The starting design was a 112-residue nanobody (VHH) with no reliably predicted position on its target, a bacterial four helix bundle protein. All structures and effects described here were computed rather than measured, with each outcome drawn from a comparison of predicted interfaces.

Target sequence: MLEVVEDRKALSFEDLEVWQKSFAASIVVHKQSLLFPKMEQYALADQIRRASKSICANIAEGFVKQRMSRAEFKRFLSMALGSANEMLVWLKYCLELKYIDDDLCQSLASEYSSICKMLNVLHTKA

Starting nanobody: EVQLVESGGGLVQAGGSLRLSCVASGIDIKYAVLAWYRQPPGNERDWVATILSDNINYADSVKGRFTVSRDNAKNTLYLQMNSLEPEDTATYYCWDYANMIWGQGTLVTVSS

Co-folded model of the target and the binder:
């Protein structure tokens, strides 16, 4: 069951807590990735930007489709979960390579862990 | 427009406590990625703590003495500072990572 209020205004994907958390984190990831070494702009920086934004996009698409197909909803949630787990891997590289300050990197990793848990719960209940 | 306004600074004796506030407007603090930084006199800004959703991480120098919290209804971030030391003397700033905006700062002076 989604955590959003059930009236028509409250049924936008933007009302979903997991989407809001994913979006806020993705903006920070984007801005941090611009500071990575130039060589990484075509490698890790590009990957981390794509993965973090894919979470948001897949949640939004799954949300739109949930009334039409439970299977499609679950499929998009699985893709979002995959991208969230991918972020955990990329953040380990960011920490080790010192591309993101340790404090912020730790905060981001904890946030993506929480997002993974929320997506798994939504997927299970769908 | 996003704005961050800090308050609560002042003069306090070593061992004392203060609570700083950062009132946000133009953003929903509940999901914002915010931090407290401090700038000791004549020095660069040092990271103090970051809050991202339910996750709060602290600099080693303040861990156990400082506590971050927020009041979503008041759209306000707090920094509770206990067991203050003269080394905690600084201007304290609130920072929003997403909008890359600082507050104006609030001065904390810890006298021995």
């Amino acid at each position: 069951m989604l955590e959003v209020v059930e009236d028509r205004k409250a049924l936008s994907f933007e009302d979903l807590e997991v989407w809001q958390k994913s979006f806020a984190a993705s903006i920070v990831v984007h801005k941090q990735s611009l500071l990575f070494p130039k060589m990484e702009q075509y490698a890790l920086a590009d990957q981390i930007r794509r993965a973090s934004k894919s979470i948001c996009a897949n949640i939004a698409e799954g949300f739109v489709k949930q009334r039409m197909s439970r299977a499609e909803f679950k499929r998009f949630l699985s893709m979002a979960l995959g991208s969230a787990n991918e972020m955990l891997v990329w953040l380990k590289y960011c920490l080790e390579l010192k591309y993101i300050d340790d404090d912020l990197c730790q905060s981001l990793a904890s946030e993506y862990s929480s997002i993974c848990k929320m997506l798994n719960v939504l997927h299970t209940k769908a | 427009e996003v704005q961050l306004v800090e308050s609560g600074g002042g003069l306090v004796q070593a061992g004392g406590s203060l609570r700083l506030s950062c009132v946000a407007s133009g953003i929903d603090i509940k999901y914002a990625v915010l931090a407290w930084y401090r700038q000791p006199p004549g020095n660069e800004r040092d990271w103090v703590a970051t809050i991202l959703s339910d996750n709060i991480n602290y600099a080693d120098s303040v861990k156990g003495r400082f506590t971050v919290s927020r009041d979503n209804a008041k759209n306000t971030l707090y920094l509770q500072m206990n067991s203050l030391e003269p080394e905690d003397t600084a201007t304290y700033y609130c920072w929003d990572y997403a909008n890359m905006i600082w507050g104006q700062g609030t001065l904390v002076t810890v006298s021995s």

Residues are numbered sequentially along each chain, not by an antibody scheme. Each variant was built on the running best and compared with it.

## Variant 1: Ser53Leu/Asn55Met

Ser53Leu/Asn55Met, in the nanobody's CDR2, was predicted to be deleterious. Two small polar side chains became larger hydrophobic ones, but the binding pose was uncertain before and after, and neither mutation could be blamed individually.

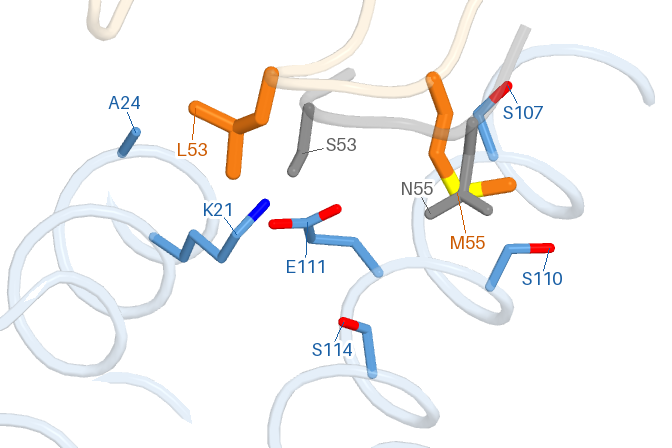
Ser53Leu/Asn55Met, with old side chains in gray, new ones in orange, and target residues including Lys21, Ser107 and Glu111 in blue. These views use one predicted model apiece and draw its polar contacts as dashes; only those that persist from model to model count as bonds in the text.

## Variant 2: Tyr31Phe

Tyr31Phe in CDR1 was predicted to be neutral and was not kept. Removing the hydroxyl while preserving the aromatic ring left the nanobody's placement unresolved.

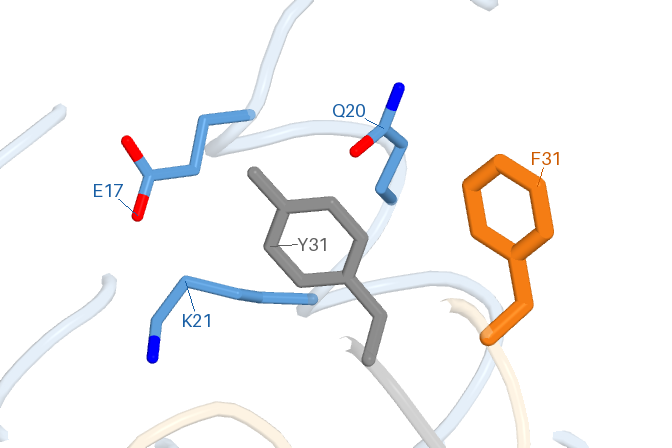
Tyr31Phe with target Glu17, Gln20 and Lys21.

## Variant 3: Ser53Lys

Ser53Lys ranked lower than the starting design. It put a long, positively charged side chain into CDR2, but there were no dependable contacts to explain the drop.

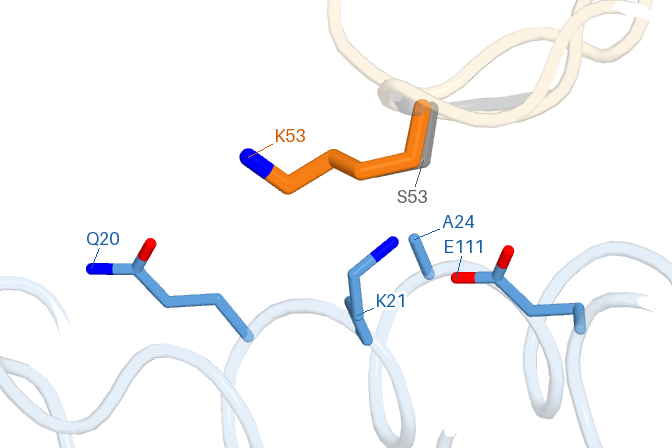
Ser53Lys with target Gln20, Lys21, Ala24 and Glu111, the old binder overlaid on the new pose.

## Variant 4: Leu52Pro

Leu52Pro, also in CDR2, underperformed in silico. Proline restricts the backbone and removes an amide hydrogen, which may have disturbed the loop, though neither model docked clearly enough to say.

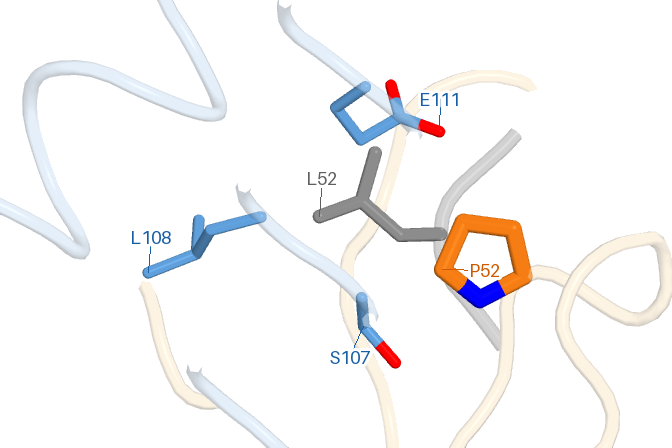
Leu52Pro with target Ser107, Leu108 and Glu111.

## Variant 5: Ala98Glu

With Ala98Glu in CDR3, the nanobody was predicted to bind more weakly. Glutamate added bulk and negative charge, but the pose stayed too uncertain to identify a particular clash or repulsion.

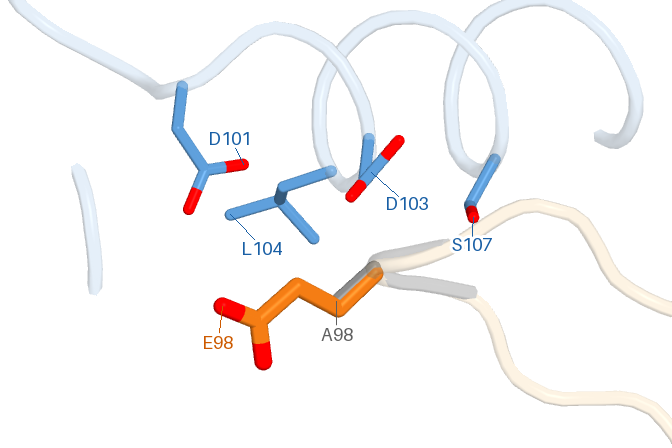
Ala98Glu with target Asp101, Asp103, Leu104 and Ser107, the old binder overlaid on the new pose.

## Variant 6: Asn55Pro

Asn55Pro was predicted to be deleterious. CDR2 traded a hydrogen-bonding amide for a rigid ring, and without a defined interface the cause of the loss remained open.

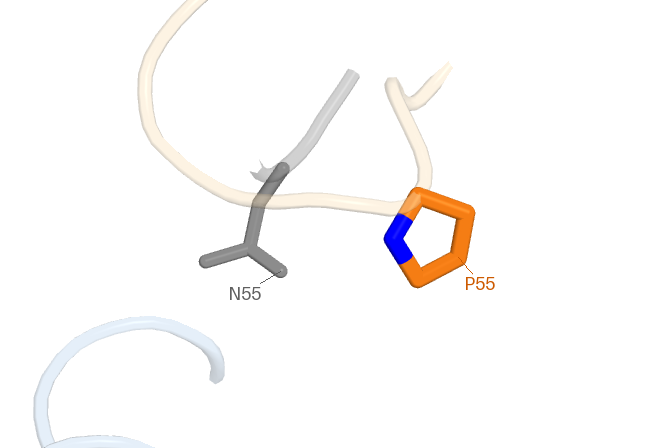
Asn55Pro with the old binder overlaid on the new pose and no target residue near enough to draw.

## Variant 7: Leu52Asp

Leu52Asp ranked below the running best, still the starting design. A carboxylate is costly to bury without a partner, but neither model reliably showed what surrounded this side chain.

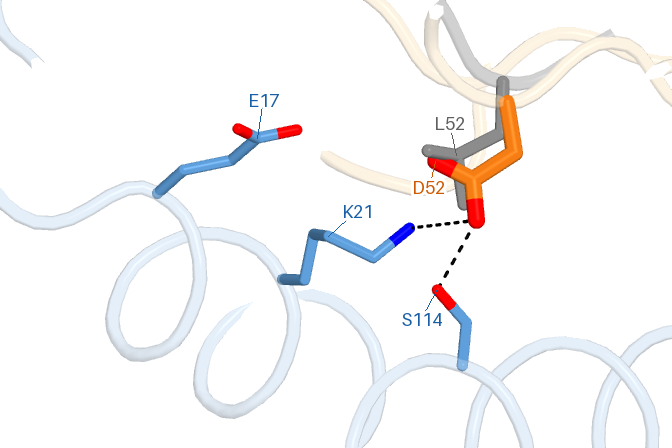
Leu52Asp with target Glu17, Lys21 and Ser114, the old binder overlaid on the new pose.

## Variant 8: Tyr31Gln/Tyr97Met

The Tyr31Gln/Tyr97Met variant was predicted to bind more weakly. CDR1 and CDR3 each lost an aromatic ring, and perhaps useful packing surface, although the placement remained doubtful and the two effects could not be separated.

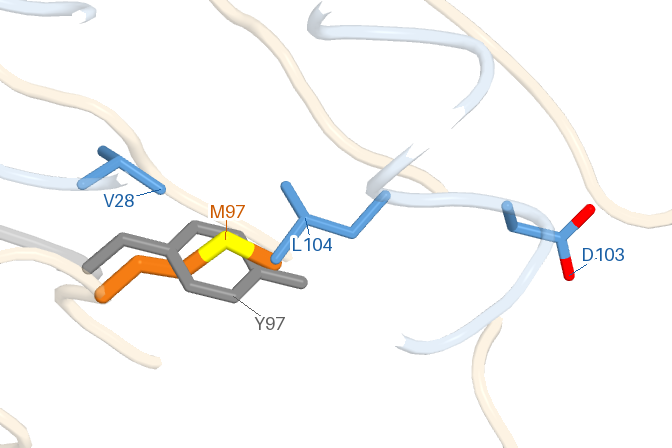
The Tyr97Met mutation with target Val28, Asp103 and Leu104.

## Variant 9: Asn55Tyr

Asn55Tyr underperformed the starting design in silico. A large aromatic at this CDR2 position did not settle the pose, so contacts offered no explanation.

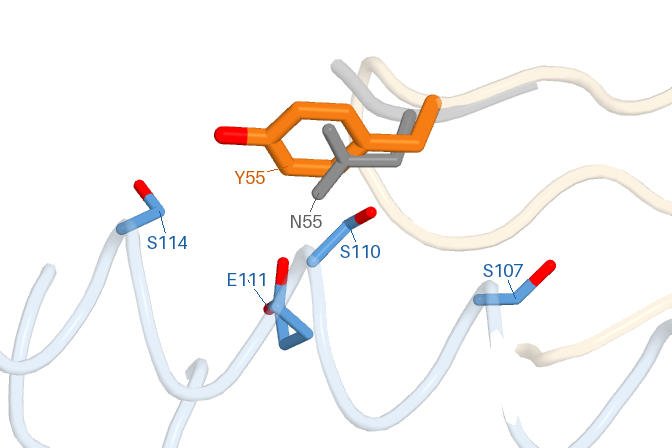
Asn55Tyr with target Ser107, Ser110, Glu111 and Ser114.

## Variant 10: Tyr31Arg/Leu52His

Together, Tyr31Arg/Leu52His were predicted to be deleterious. CDR1 gained a positive charge and CDR2 a polar ring, with no trustworthy binding geometry to show which mattered.

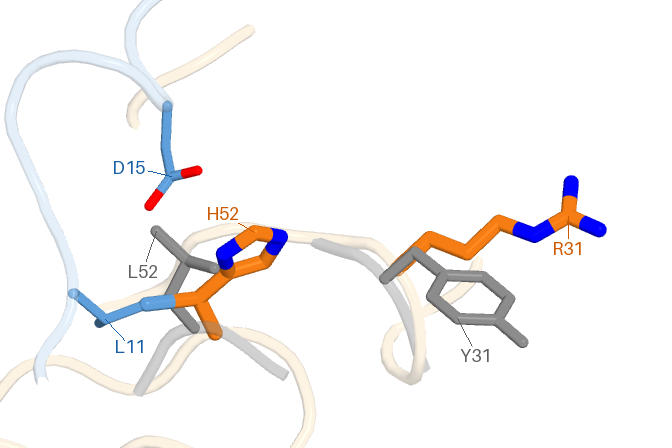
Tyr31Arg/Leu52His with target Leu11 and Asp15, the old binder overlaid on the new pose.

## Variant 11: Leu52His/Ser53Phe

Leu52His/Ser53Phe ranked lower, leaving the starting design as the running best. Adjacent rings might have crowded CDR2, but the docking was too ambiguous to confirm that.

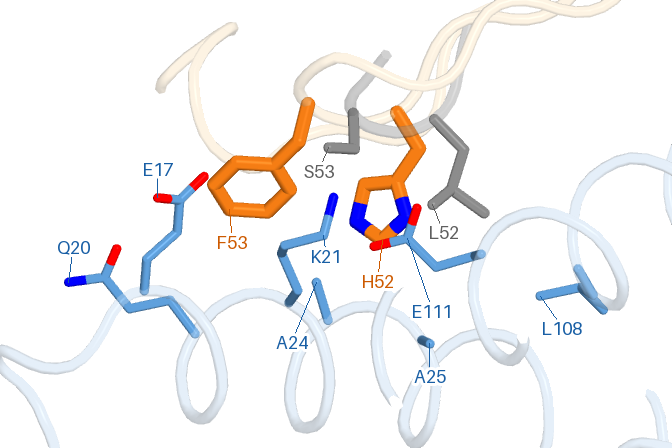
Leu52His/Ser53Phe with target residues including Lys21, Ala24, Leu108 and Glu111.

## Variant 12: Val33Phe

Val33Phe in CDR1 was predicted to be beneficial and became the running best. Where the valine design had lacked a defined pose, the nanobody's Phe33 now packed against target Val28, Leu104, Ser107 and Leu108.

These residues formed a mostly hydrophobic patch spanning two helical segments. The larger ring plausibly reached surface that valine could not, giving the nanobody an anchor.

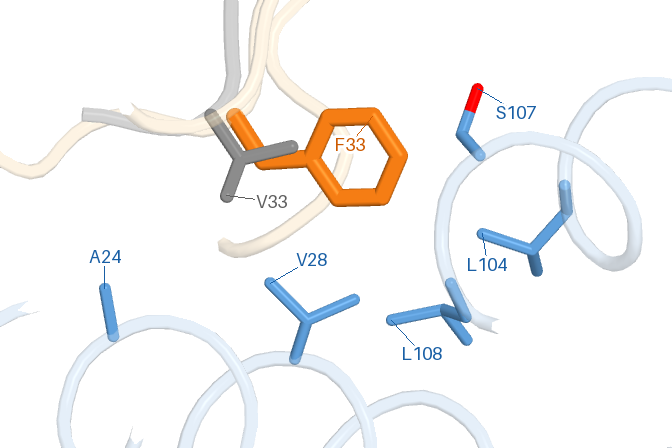
Val33Phe with target Ala24, Val28, Leu104, Ser107 and Leu108.

## Variant 13: Leu52Thr

Adding Leu52Thr gave a design predicted to bind far more tightly, and it was carried forward. The nanobody's Leu52 had rested against target Glu111, whereas Thr52 hydrogen-bonded to it. A small, neutral donor probably suited that carboxylate better than a hydrocarbon did. Proline and aspartate offered no such donor and histidine was bulkier, although all three were tried before Phe33 was present.

The surrounding contacts shifted too. Nanobody Tyr31 gained packing against target Glu17 and Lys21, while Phe33 picked up target Ala25 and left Leu104 and Ser107. Nanobody Thr50 lost its hydrogen bond to target Ser107. The large gain may therefore have reflected a reseated interface as well as the new bond.

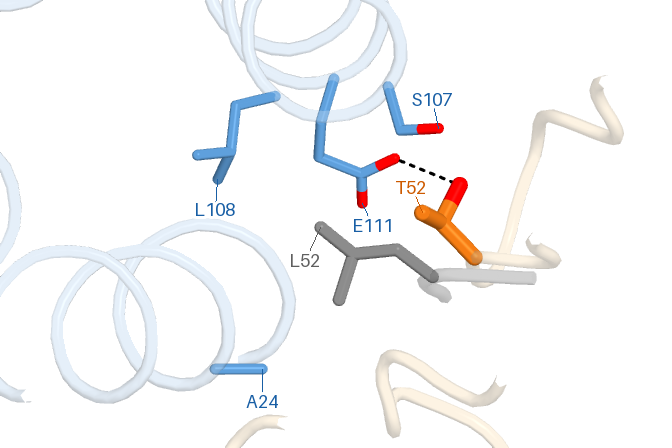
Leu52Thr with target Ala24, Ser107, Leu108 and Glu111.

## Variant 14: Thr50Leu

Thr50Leu in CDR2 outperformed the running best in silico and was kept. Threonine had only grazed target Asp103 and Ser107, while leucine packed against Leu104 and Ser107. Its longer aliphatic side chain apparently covered the surface that the nanobody's Phe33 had vacated.

Elsewhere, nanobody Ala98 gained contact with target Ile27. The improvement came despite the loss of Asn55's packing against target Ser110 and Tyr97's hydrogen bond to target Asp103.

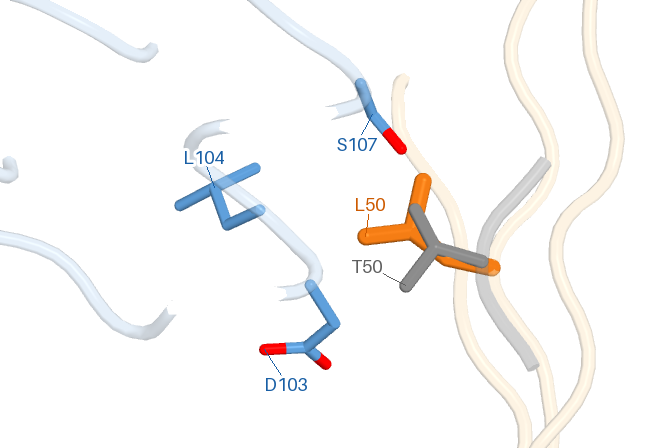
Thr50Leu with target Asp103, Leu104 and Ser107.

## Variant 15: Lys30Arg/Asn57Arg

Lys30Arg/Asn57Arg ranked higher, and both mutations joined the running best. Position 30 in CDR1 made no persistent target contact as either lysine or arginine. In CDR2, Asn57 had hydrogen-bonded to target Ser107, whereas Arg57 bonded to Gln106 and packed against both Gln106 and Ser107. Nanobody Asn55 also gained a hydrogen bond to target Glu111, while Ala98 lost contact with target Ile27.

Arginine can pack along its stem and donate hydrogen bonds at its tip. That made Asn57Arg the likelier contributor, but neither mutation was tested alone.

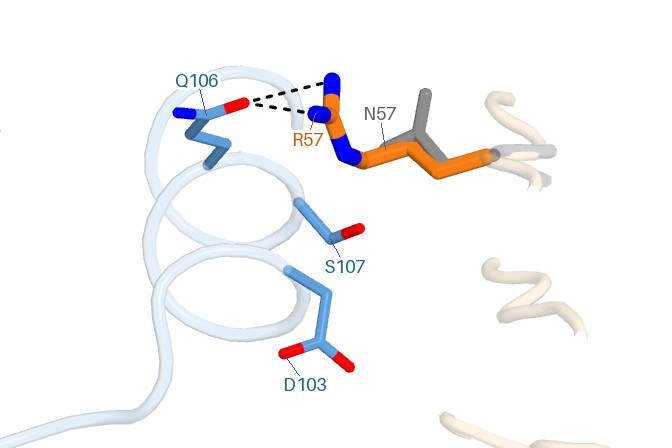
The Asn57Arg mutation with target Asp103, Gln106 and Ser107.

## Variant 16: Asn55Asp

Asn55Asp was predicted to be neutral and was not carried forward. The nanobody's Asn55 had hydrogen-bonded to target Glu111, while Asp55 bonded to Ser107 and lay against Ser110. That switch made chemical sense, since aspartate can accept a bond from serine but repels glutamate.

Nanobody Phe33 regained target Leu104, and Arg57 exchanged packing against target Ser107 for a hydrogen bond. The gains and losses seemed to cancel.

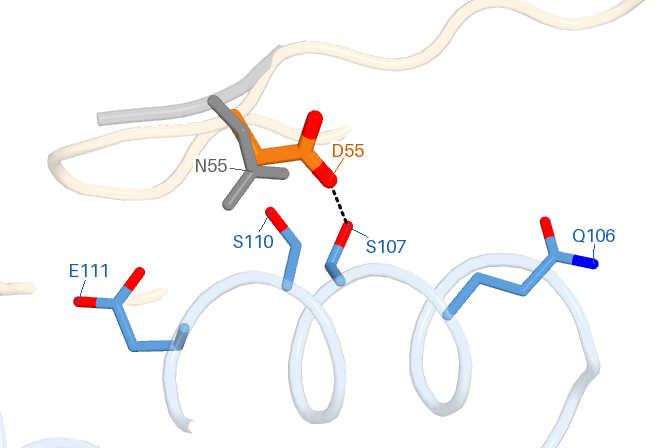
Asn55Asp with target Gln106, Ser107, Ser110 and Glu111.

## Variant 17: Ile56Ala

Ile56Ala ranked about level with the running best, which stayed unchanged. Neither side chain at this CDR2 position consistently touched the target, probably explaining why truncation was tolerated.

Around it, nanobody Asn55 switched its hydrogen bond from target Glu111 to Ser110, Ala98 regained target Ile27, and Asp54 came near the like-charged target Glu17, with no clear net effect.

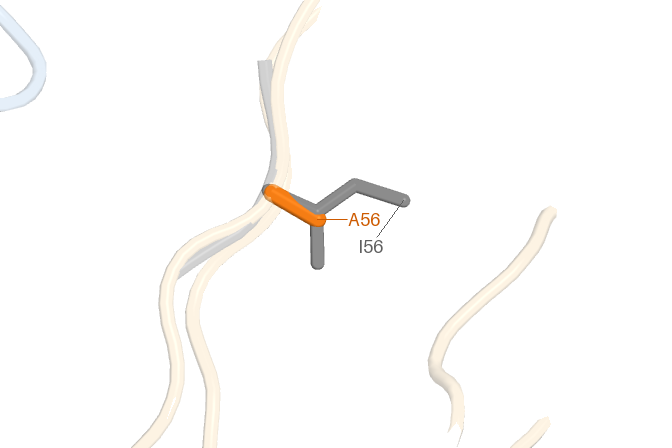
Ile56Ala, with no target residue close enough to be shown.

## Variant 18: Leu50Phe

Leu50Phe was predicted to be strongly deleterious and was dropped. The ring retained leucine's contacts with target Leu104 and Ser107 and added Asp103, while nanobody Phe33 gained target Ala24. However, the nanobody's framework Trp47 lost its hydrogen bond to target Asp103.

A reasonable inference was that the rigid ring crowded the carboxylate and deprived it of a polar partner. Threonine had seemed too short here and phenylalanine too bulky, so extra contacts did not guarantee a better fit.

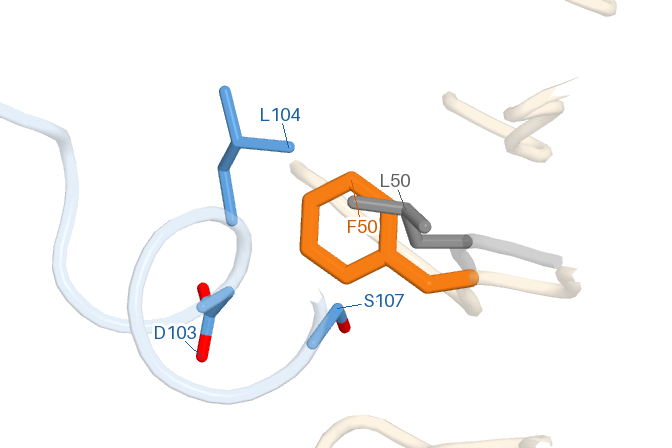
Leu50Phe with target Asp103, Leu104 and Ser107.

## Variant 19: Arg57Phe

The Arg57Phe variant was predicted to bind more weakly and was not kept. Phenylalanine still packed against target Gln106 and Ser107 but could not reproduce arginine's hydrogen bond to Gln106. Nanobody Asn55 also moved its bond from target Glu111 to Ser110.

New packing of nanobody Phe33 against target Ser107, and of Ala98 against target Ile27, did not compensate. This suggested that arginine's polar, charged tip mattered as well as its size.

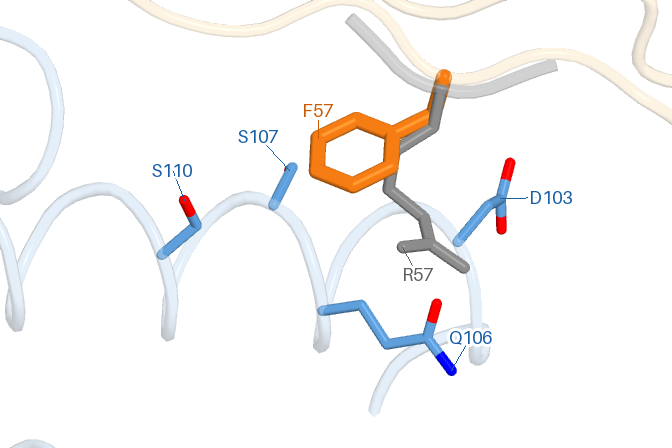
Arg57Phe with target Asp103, Gln106, Ser107 and Ser110.

## The resulting design

The overall best was variant 15, carrying Lys30Arg/Val33Phe/Thr50Leu/Leu52Thr/Asn57Arg. It ranked far higher than the starting design and had a confidently predicted interface.

Final nanobody: EVQLVESGGGLVQAGGSLRLSCVASGIDIRYAFLAWYRQPPGNERDWVALITSDNIRYADSVKGRFTVSRDNAKNTLYLQMNSLEPEDTATYYCWDYANMIWGQGTLVTVSS

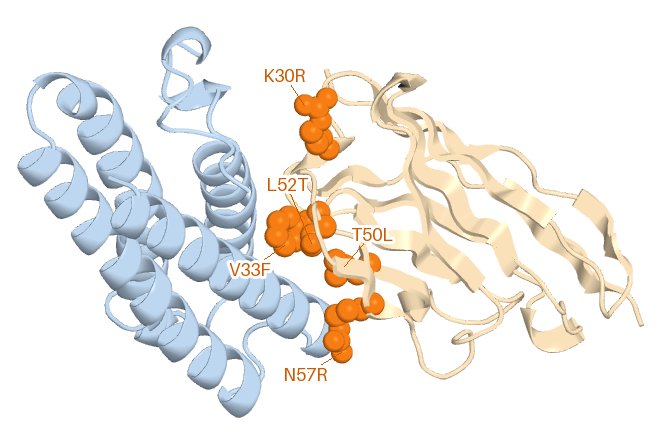
The whole final complex, with the target in pale blue, the nanobody in pale orange, and side chains that differ from the start as orange spheres.

The predictions favored a hydrophobic center with well-matched side chain sizes. An aromatic at nanobody position 33 covered target Ala25, Val28 and Leu108 and touched Glu111, while a medium aliphatic at position 50 covered target Leu104 and Ser107. The nanobody's original Tyr97 added packing against target Val28 and Leu104, and Tyr31 lay against target Glu17, Gln20 and Lys21.

Around that center, they favored polar partners: a small hydroxyl at position 52 for target Glu111, and a long hydrogen-bond donor at position 57 for target Gln106. Nanobody Ser53 and Asn55 also bonded to target Glu111. Nanobody Asp54 sat near that same negative charge but formed a salt bridge with target Lys21 and a hydrogen bond to Ser114. The nanobody's Trp47 bonded to target Asp103, while its Ala98 backbone and Met100 engaged target Lys31.

Nanobody position 56 tolerated alanine, and position 55 tolerated aspartate. Once the interface was defined, the predictions argued against leucine at 52, phenylalanine at 57 and especially phenylalanine at 50. They favored filling the target's hydrophobic patch while keeping hydrogen-bond partners for its Asp103, Gln106 and Glu111.